# Minibinder variants against a cyanovirin-N domain-containing protein

The target was a cyanovirin-N domain-containing protein from *Ceratobasidium theobromae*.

Target sequence: MSFSRTSRNISLNGSTLRAECQRRDGSWGSWSEINTNNFLGNIDGEFQWGDANWTLTARSPSLSGSVLTATLQRRDQSWAPPTSIDLDENIANIDGTLTYQVSLQYDWRKV

Starting binder: DDKSGRMPADGTGDGILIINVTGPDVKLIVTMKVKNGEFSMSVVGLDSESNKELAKIVKKKLLLKMKFPKNIKFTKKLIKKIMKTIKKILDSQ

Predicted structure:
Amino acid sequence: MSFSRTSRNISLNGSTLRAECQRRDGSWGSWSEINTNNFLGNIDGEFQWGDANWTLTARSPSLSGSVLTATLQRRDQSWAPPTSIDLDENIANIDGTLTYQVSLQYDWRKV
Amino acid sequence: DDKSGRMPADGTGDGILIINVTGPDVKLIVTMKVKNGEFSMSVVGLDSESNKELAKIVKKKLLLKMKFPKNIKFTKKLIKKIMKTIKKILDSQ
């Protein structure tokens, strides 16, 4: 699932991703925001989905299309080299709304 | 429409969690959604009538056994708890 193919005017301000998202019927005009600090974090200098508050230990964030790049602080307080994450991995446009989407395979009987 | 990096203080954006549950004689899709601060769940059983009946049981028992607050966040910790609860439900069948 993704958002970037059906969205335009994509921007990031702090933790807030904003875009004009195409609706399911093909129409435009739906502006949507999502707070990436609610589901994206920094674990030892690397982006981590399902964690939180990545902006608190990040510097120089930039967005190119759906690809977020930043310098993230490690646990030892040193700074990792610039690293990237593709927001299309877990953010989708659902009928004009930016949505955090997680899809998992679960084999409930692991022997 | 002021976009100076403000988000609603207690709001979370919309979220969807999809779990494709598989095992011997079990094939279910559990979908959990948060949209505009409202939680919803569906469970779909695939391939057999027994999976369709099991899906109804799983949905009912998930709603009974877990709290799903309106501002739920699909973190790794919550997802693990959901999966563990699904296992408990299926083990009891």

All structures and binding effects described here were predicted by computation, and none was measured.

## The N-terminal loop and the surface around target Y106 and W108

The first variant, K3Y/D91E, ranked lower than the starting design, which remained the current lead. Binder K3 had formed a salt bridge with target E33 while lying against the like-charged R18, whereas Y3 found no lasting partner. Position 91, in helix 2, only grazed target W108 with either acid. The binder also shifted, breaking the backbone hydrogen bond from its D14 to target Y100, so the cost may have arisen away from the edited sites.

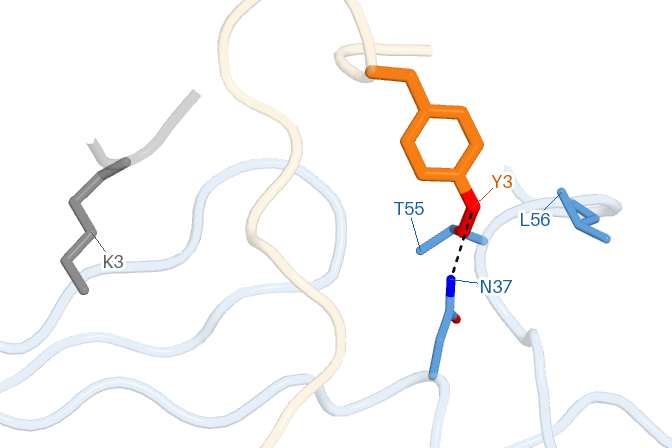
K3Y near target N37, T55 and L56, with the old binder overlaid on the new pose (old side chain gray, new orange, target blue). Dashes in these pictures mark polar contacts in a single prediction; the description keeps to bonds found in a majority of the models.

V21N/I86R was predicted to diminish binding sharply, and no reliable complex could be modelled. Binder V21, on strand 1, had rested against target Y106 and W108, with I86 at the fringe of Y106. An amide and a charged group are costly to shield from water and probably suited this aromatic surface poorly, although their effects could not be separated.

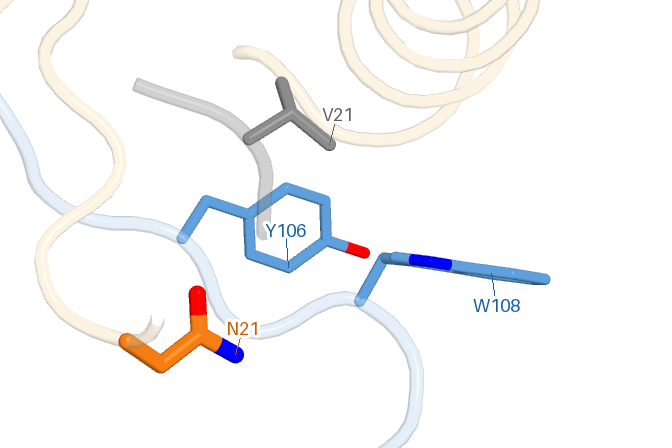
V21N overlaid on the earlier pose, beside target Y106 and W108.

The calculation disfavored M7T/L90I. The long loop residue M7 had reached target T16, E33, I34 and N35, and the shorter threonine held none of them. Binder I90 still met target W108. The pose moved and the D14 backbone bond to target Y100 was lost, but neither edit could be singled out as the cause.

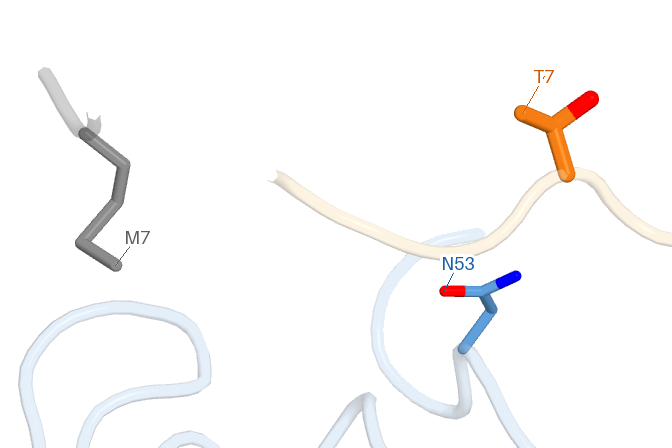
M7T near target N53, with the old binder overlaid on the new pose.

G5A/R6Q was expected to be a weaker binder. Neither loop position engaged the target consistently before or after, so direct contacts offered no explanation. Binder K3 left target R18 and D14 left target T99, perhaps reflecting an altered loop shape.

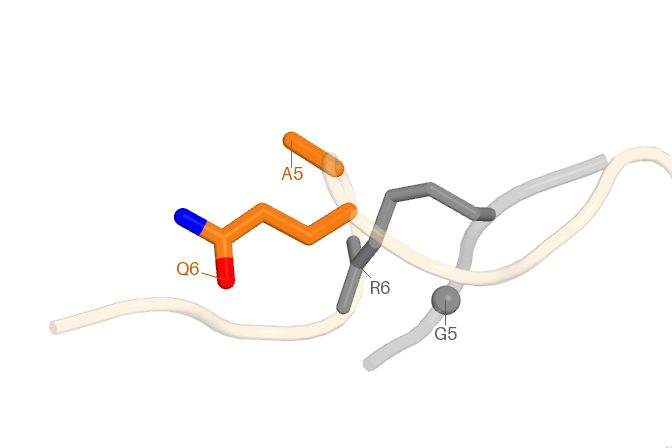
G5A and R6Q, with the old binder overlaid on the new pose and no target residue near enough to draw.

G5S/L90K ranked about level with the current lead and was not retained. S5 stayed clear of the target, while K90 lay against target Y106 instead of W108, as lysine's hydrocarbon stem allows. The pose shifted, bringing binder L17 and I18 to target Y100. These new contacts may have offset the loss of those from K3 to target R18 and from D14 to target T99.

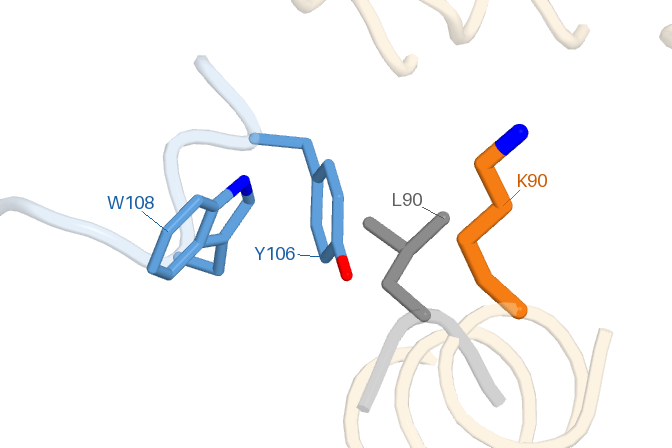
L90K with target Y106 and W108.

## The paired strand and its flanking loops

D14N/I16T was predicted to be damaging. Both positions kept their backbone hydrogen bonds to the target strand, but N14 lost contact with target T97, and T16 kept target Q101 while losing T99. Threonine is branched like isoleucine but smaller and more polar, so it plausibly covered this surface less well. The share due to D14N was unresolved.

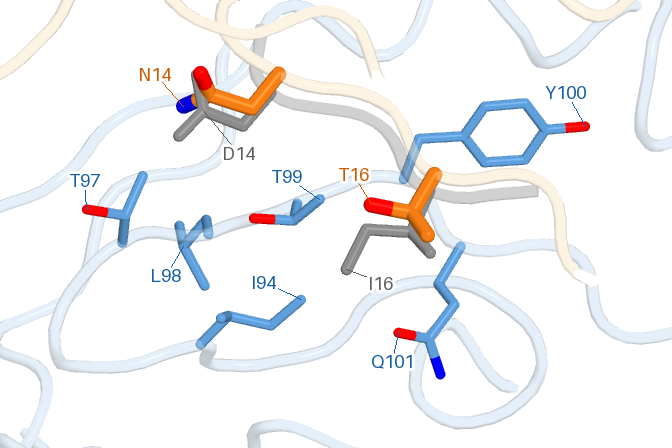
D14N and I16T beside target I94 and the stretch from T97 to Q101.

The calculation was indifferent to K3M/F74M, and the current lead stood. M3 gave up the salt bridge to target E33, and loop position 74 remained only marginally in touch with target Y100. In a shifted pose, binder L17, I18 and I79 gained packing along the target strand while K73 and K76 lost packing elsewhere. The K3 salt bridge therefore appeared dispensable.

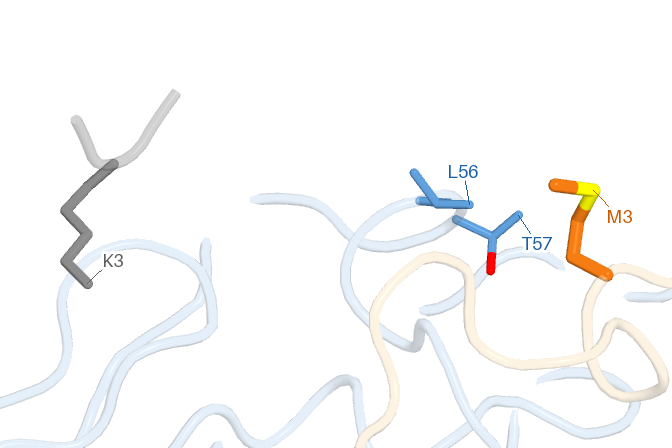
K3M near target L56 and T57, with the old binder overlaid on the new pose.

S4A/I16T ranked lower. A4 merely brushed target R18, while T16 preserved its backbone bonds to target Y100 and V102 but lost the packing that isoleucine had made with T99 and Q101. Both variants containing I16T had now been disfavored, suggesting that this site needed a nonpolar side chain as well as backbone pairing.

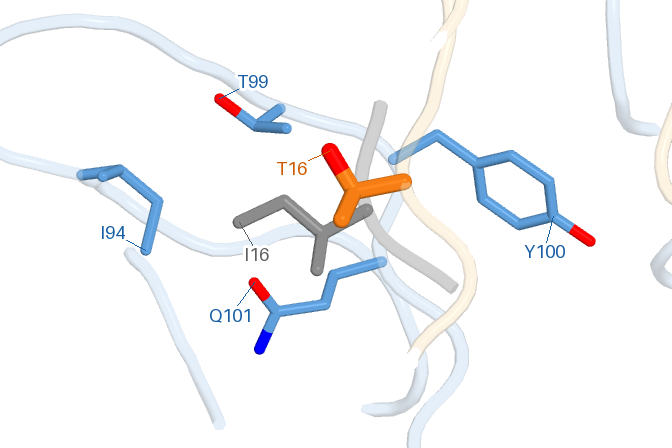
I16T with target I94, T99, Y100 and Q101.

K3A/K76Q was predicted to be tolerated, without displacing the current lead. A3 made no persistent contact, again arguing against a need for K3. In helix 2, K76 had lain against target Q48 and formed a backbone bond with G50, whereas Q76 only skimmed that region. New packing between binder I19 and target L104 may have compensated.

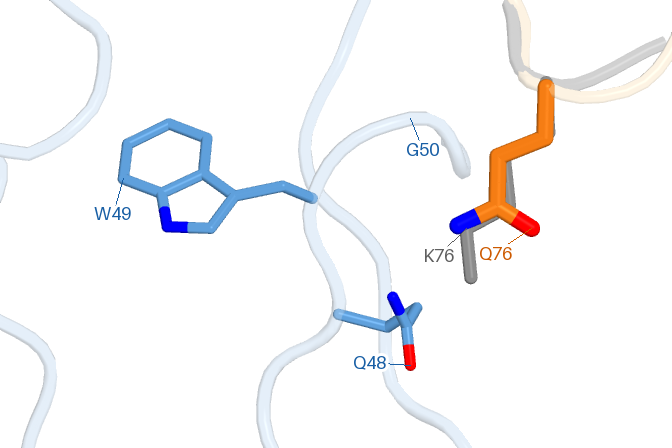
K76Q beside target Q48, W49 and G50.

Predicted binding was essentially unchanged by G5S/I18Q, which was set aside. S5 again found no partner. Q18 reproduced the backbone bonds of I18 to target V102 and L104, along with its contact with S103. Unlike position 16, this strand position seemed to accept a polar group, consistent with its facing a small polar serine.

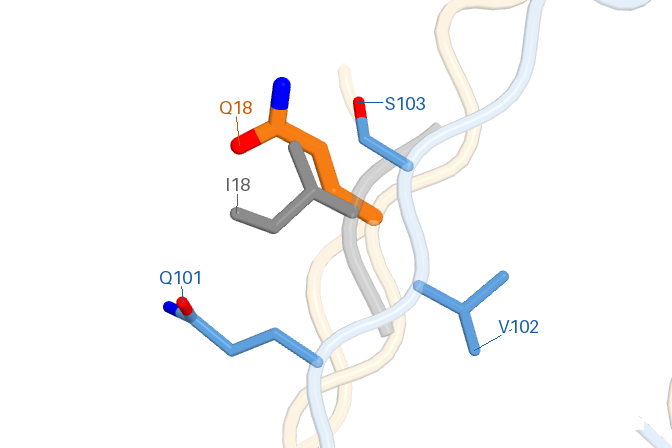
I18Q with target Q101, V102 and S103.

## The entry to strand 1 and neighboring contacts

G13D/D14N was predicted to boost binding and became the current lead. Binder G13 had scarcely reached target I34, whereas D13 settled against target N38, whose amide can donate a hydrogen bond to a carboxylate. N14 kept the contacts with target T97 and T99 and the backbone bond to Y100. Binder R6 also took over from K3 beside target R18 and paired with E33. The added side chain at position 13 was a plausible source of the gain, but it was not tested alone.

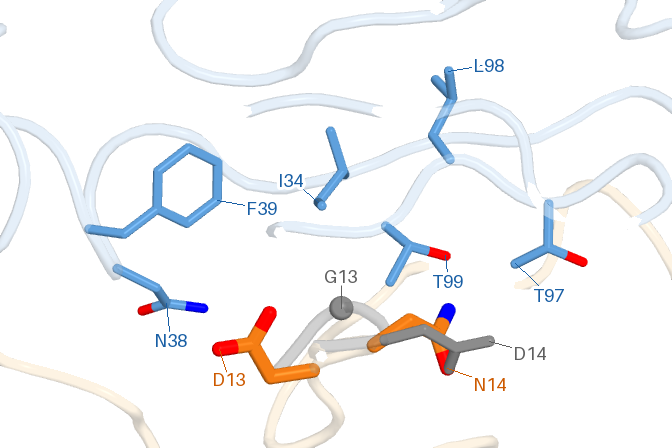
G13D and D14N among target I34, N38, F39, T97, L98 and T99.

R6K/I19V was expected to bind about as well as the current lead and was not adopted. K6 dropped the salt bridge to target E33, but also escaped the like charge of R18, which may have balanced the loss. V19 reached target Y106 less fully than isoleucine had, yet remained a nonpolar residue suited to a strand.

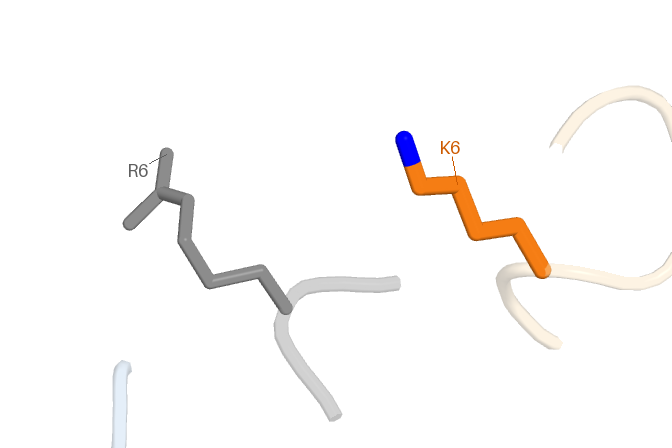
R6K, with the old binder overlaid on the new pose and no target residue within drawing range.

The calculation strongly disfavored I19K/F74H, which yielded no dependable pose. Binder I19 had leaned on target Y106, and F74 on target Y100. Given that valine at 19 and methionine at 74 had been tolerated, the likely problem was charge or polarity entering nonpolar packing. Either edit, or both, could have been responsible.

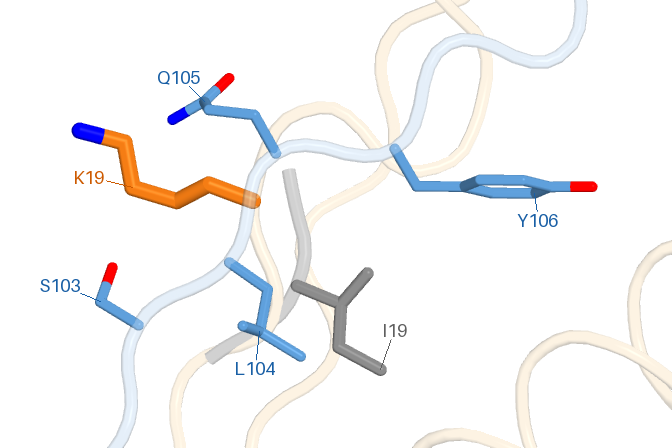
I19K overlaid on the earlier pose, beside target S103, L104, Q105 and Y106.

I18T/K76R ranked higher, and both edits were carried forward. T18 maintained the backbone bonds to target V102 and L104 and the contact with S103, and threonine is well suited to an exposed strand. R76 kept the backbone bond to target G50 and restored packing on Q48, which K76 had lost in the current lead. Arginine's longer reach and flat guanidinium group may have helped, though neither edit was isolated.

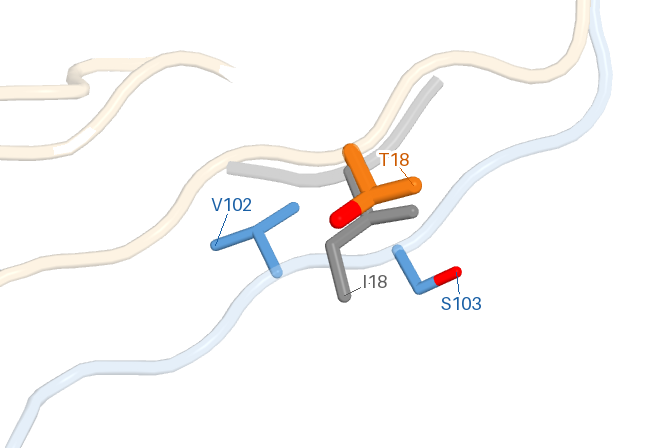
I18T beside target V102 and S103.

D2E/G15S was predicted to be advantageous and was taken as the current lead. Position 2 stayed away from the target with either acid. At the start of strand 1, G15 had hardly engaged target T99 and Y100, whereas S15 rested against Y100. A small side chain could both add contact and restrain a flexible backbone, making G15S the likelier contributor.

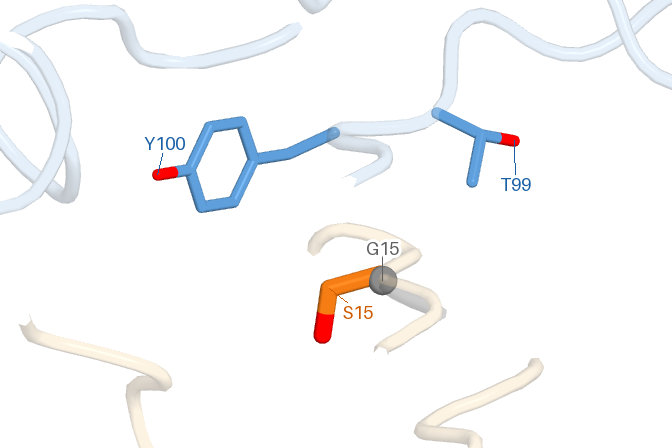
G15S with target T99 and Y100.

## Helix 2 and the ends of the interface

M83F/L90V was predicted to diminish binding. Binder M83 had fitted against target L104 and Y106 and made a hydrogen bond involving the Y106 residue. F83 touched Y106 and W108 but lost both that bond and L104, suggesting that the rigid ring fitted less well than flexible methionine. V90 still met target W108, although beta-branched residues suit helices poorly, and the earlier variant with I90 had also ranked lower.

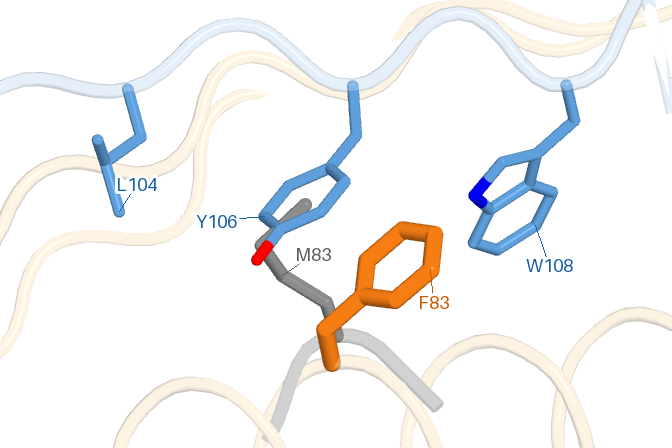
M83F among target L104, Y106 and W108.

M7A/T22Y ranked alongside the current lead and was not kept. M7 by now only brushed target W31 and E33, so alanine removed little. Y22 retained the backbone bonds to target Y106 and W108 and added packing along Q105, Y106 and D107. The extra coverage brought no net predicted benefit, suggesting that this position contributed mainly through its backbone.

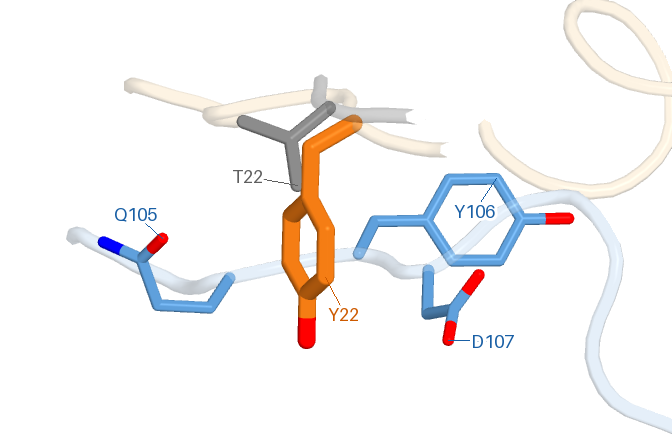
T22Y along target Q105, Y106 and D107.

K73A/L90N was predicted to be tolerated, leaving the current lead in place. Loop residue A73 lost the lysine's hydrogen bond to target N38, and the bond from binder D13 to N38 disappeared too. N90 stayed against target W108, where binder I86 and K87 also gained contact, possibly making up the difference. Position 90 thus did not appear to require a hydrophobic residue.

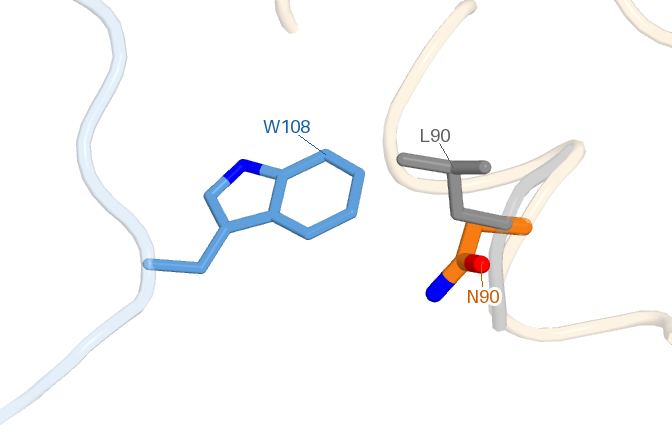
L90N beside target W108.

The calculation neither favored nor disfavored K73R/I79E, and it was not carried forward. R73 preserved the hydrogen bond and packing with target N38, while E79 lay against target L104, presumably through its methylene groups. Binder L17 gained contact with L104, and D91 bonded to target W108. These gains may have been cancelled by lost packing at binder T18, I19 and V21.

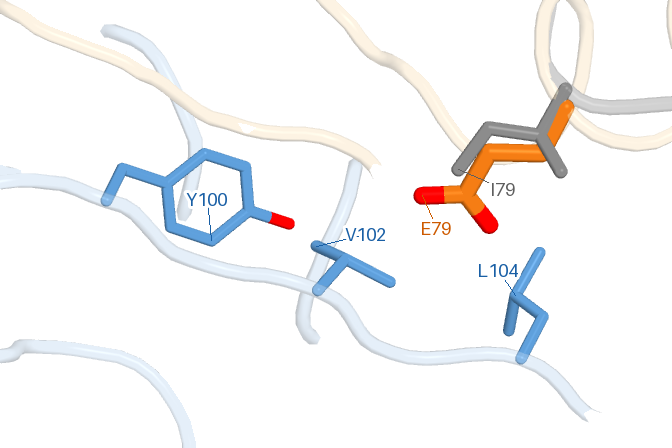
I79E near target Y100, V102 and L104.

## What the target wants from a binder

The best design overall carried D2E/G13D/D14N/G15S/I18T/K76R. It ranked far higher than the starting design, and its interface was modelled with confidence.

Final binder: DEKSGRMPADGTDNSILTINVTGPDVKLIVTMKVKNGEFSMSVVGLDSESNKELAKIVKKKLLLKMKFPKNIKFTRKLIKKIMKTIKKILDSQ

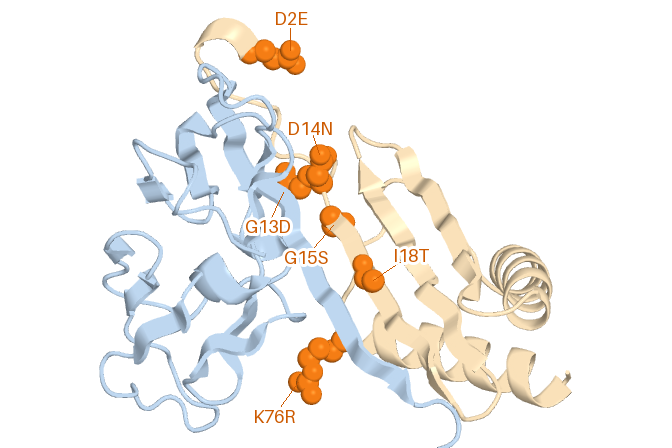
The final complex, with the target pale blue, the binder pale orange and side chains that differ from the start as orange spheres.

The predictions favored a binder that extended the target's sheet, with binder positions 14, 16, 18, 20 and 22 forming backbone hydrogen bonds along target Y100 to W108. Nonpolar side chains were preferred on the hydrophobic surface of this strand: L17 against target V102, I19 and M83 against L104 and Y106, and V21 against Y106 and W108, with V26 also covering W108. Isoleucine was favored at binder position 16, over target T99. Position 18 accepted polar residues, and positions 22 and 90 allowed some variety.

Around the strand's entry, the favored combination placed binder D13 at target N35 and N38, N14 at T97 and T99, and the small S15 at Y100. Binder R76 covered target Q48 and G50, and either lysine or arginine at 73 could bond to target N38. Salt bridges from the N-terminal loop to target E33 appeared optional.

The predictions argued most strongly against the paired edits that put polar or charged groups at binder positions 19 and 74, or 21 and 86. Threonine at 16, phenylalanine at 83 and beta-branched residues at 90 also appeared only in disfavored variants. Because every variant carried two edits, these preferences for individual positions remained inferences.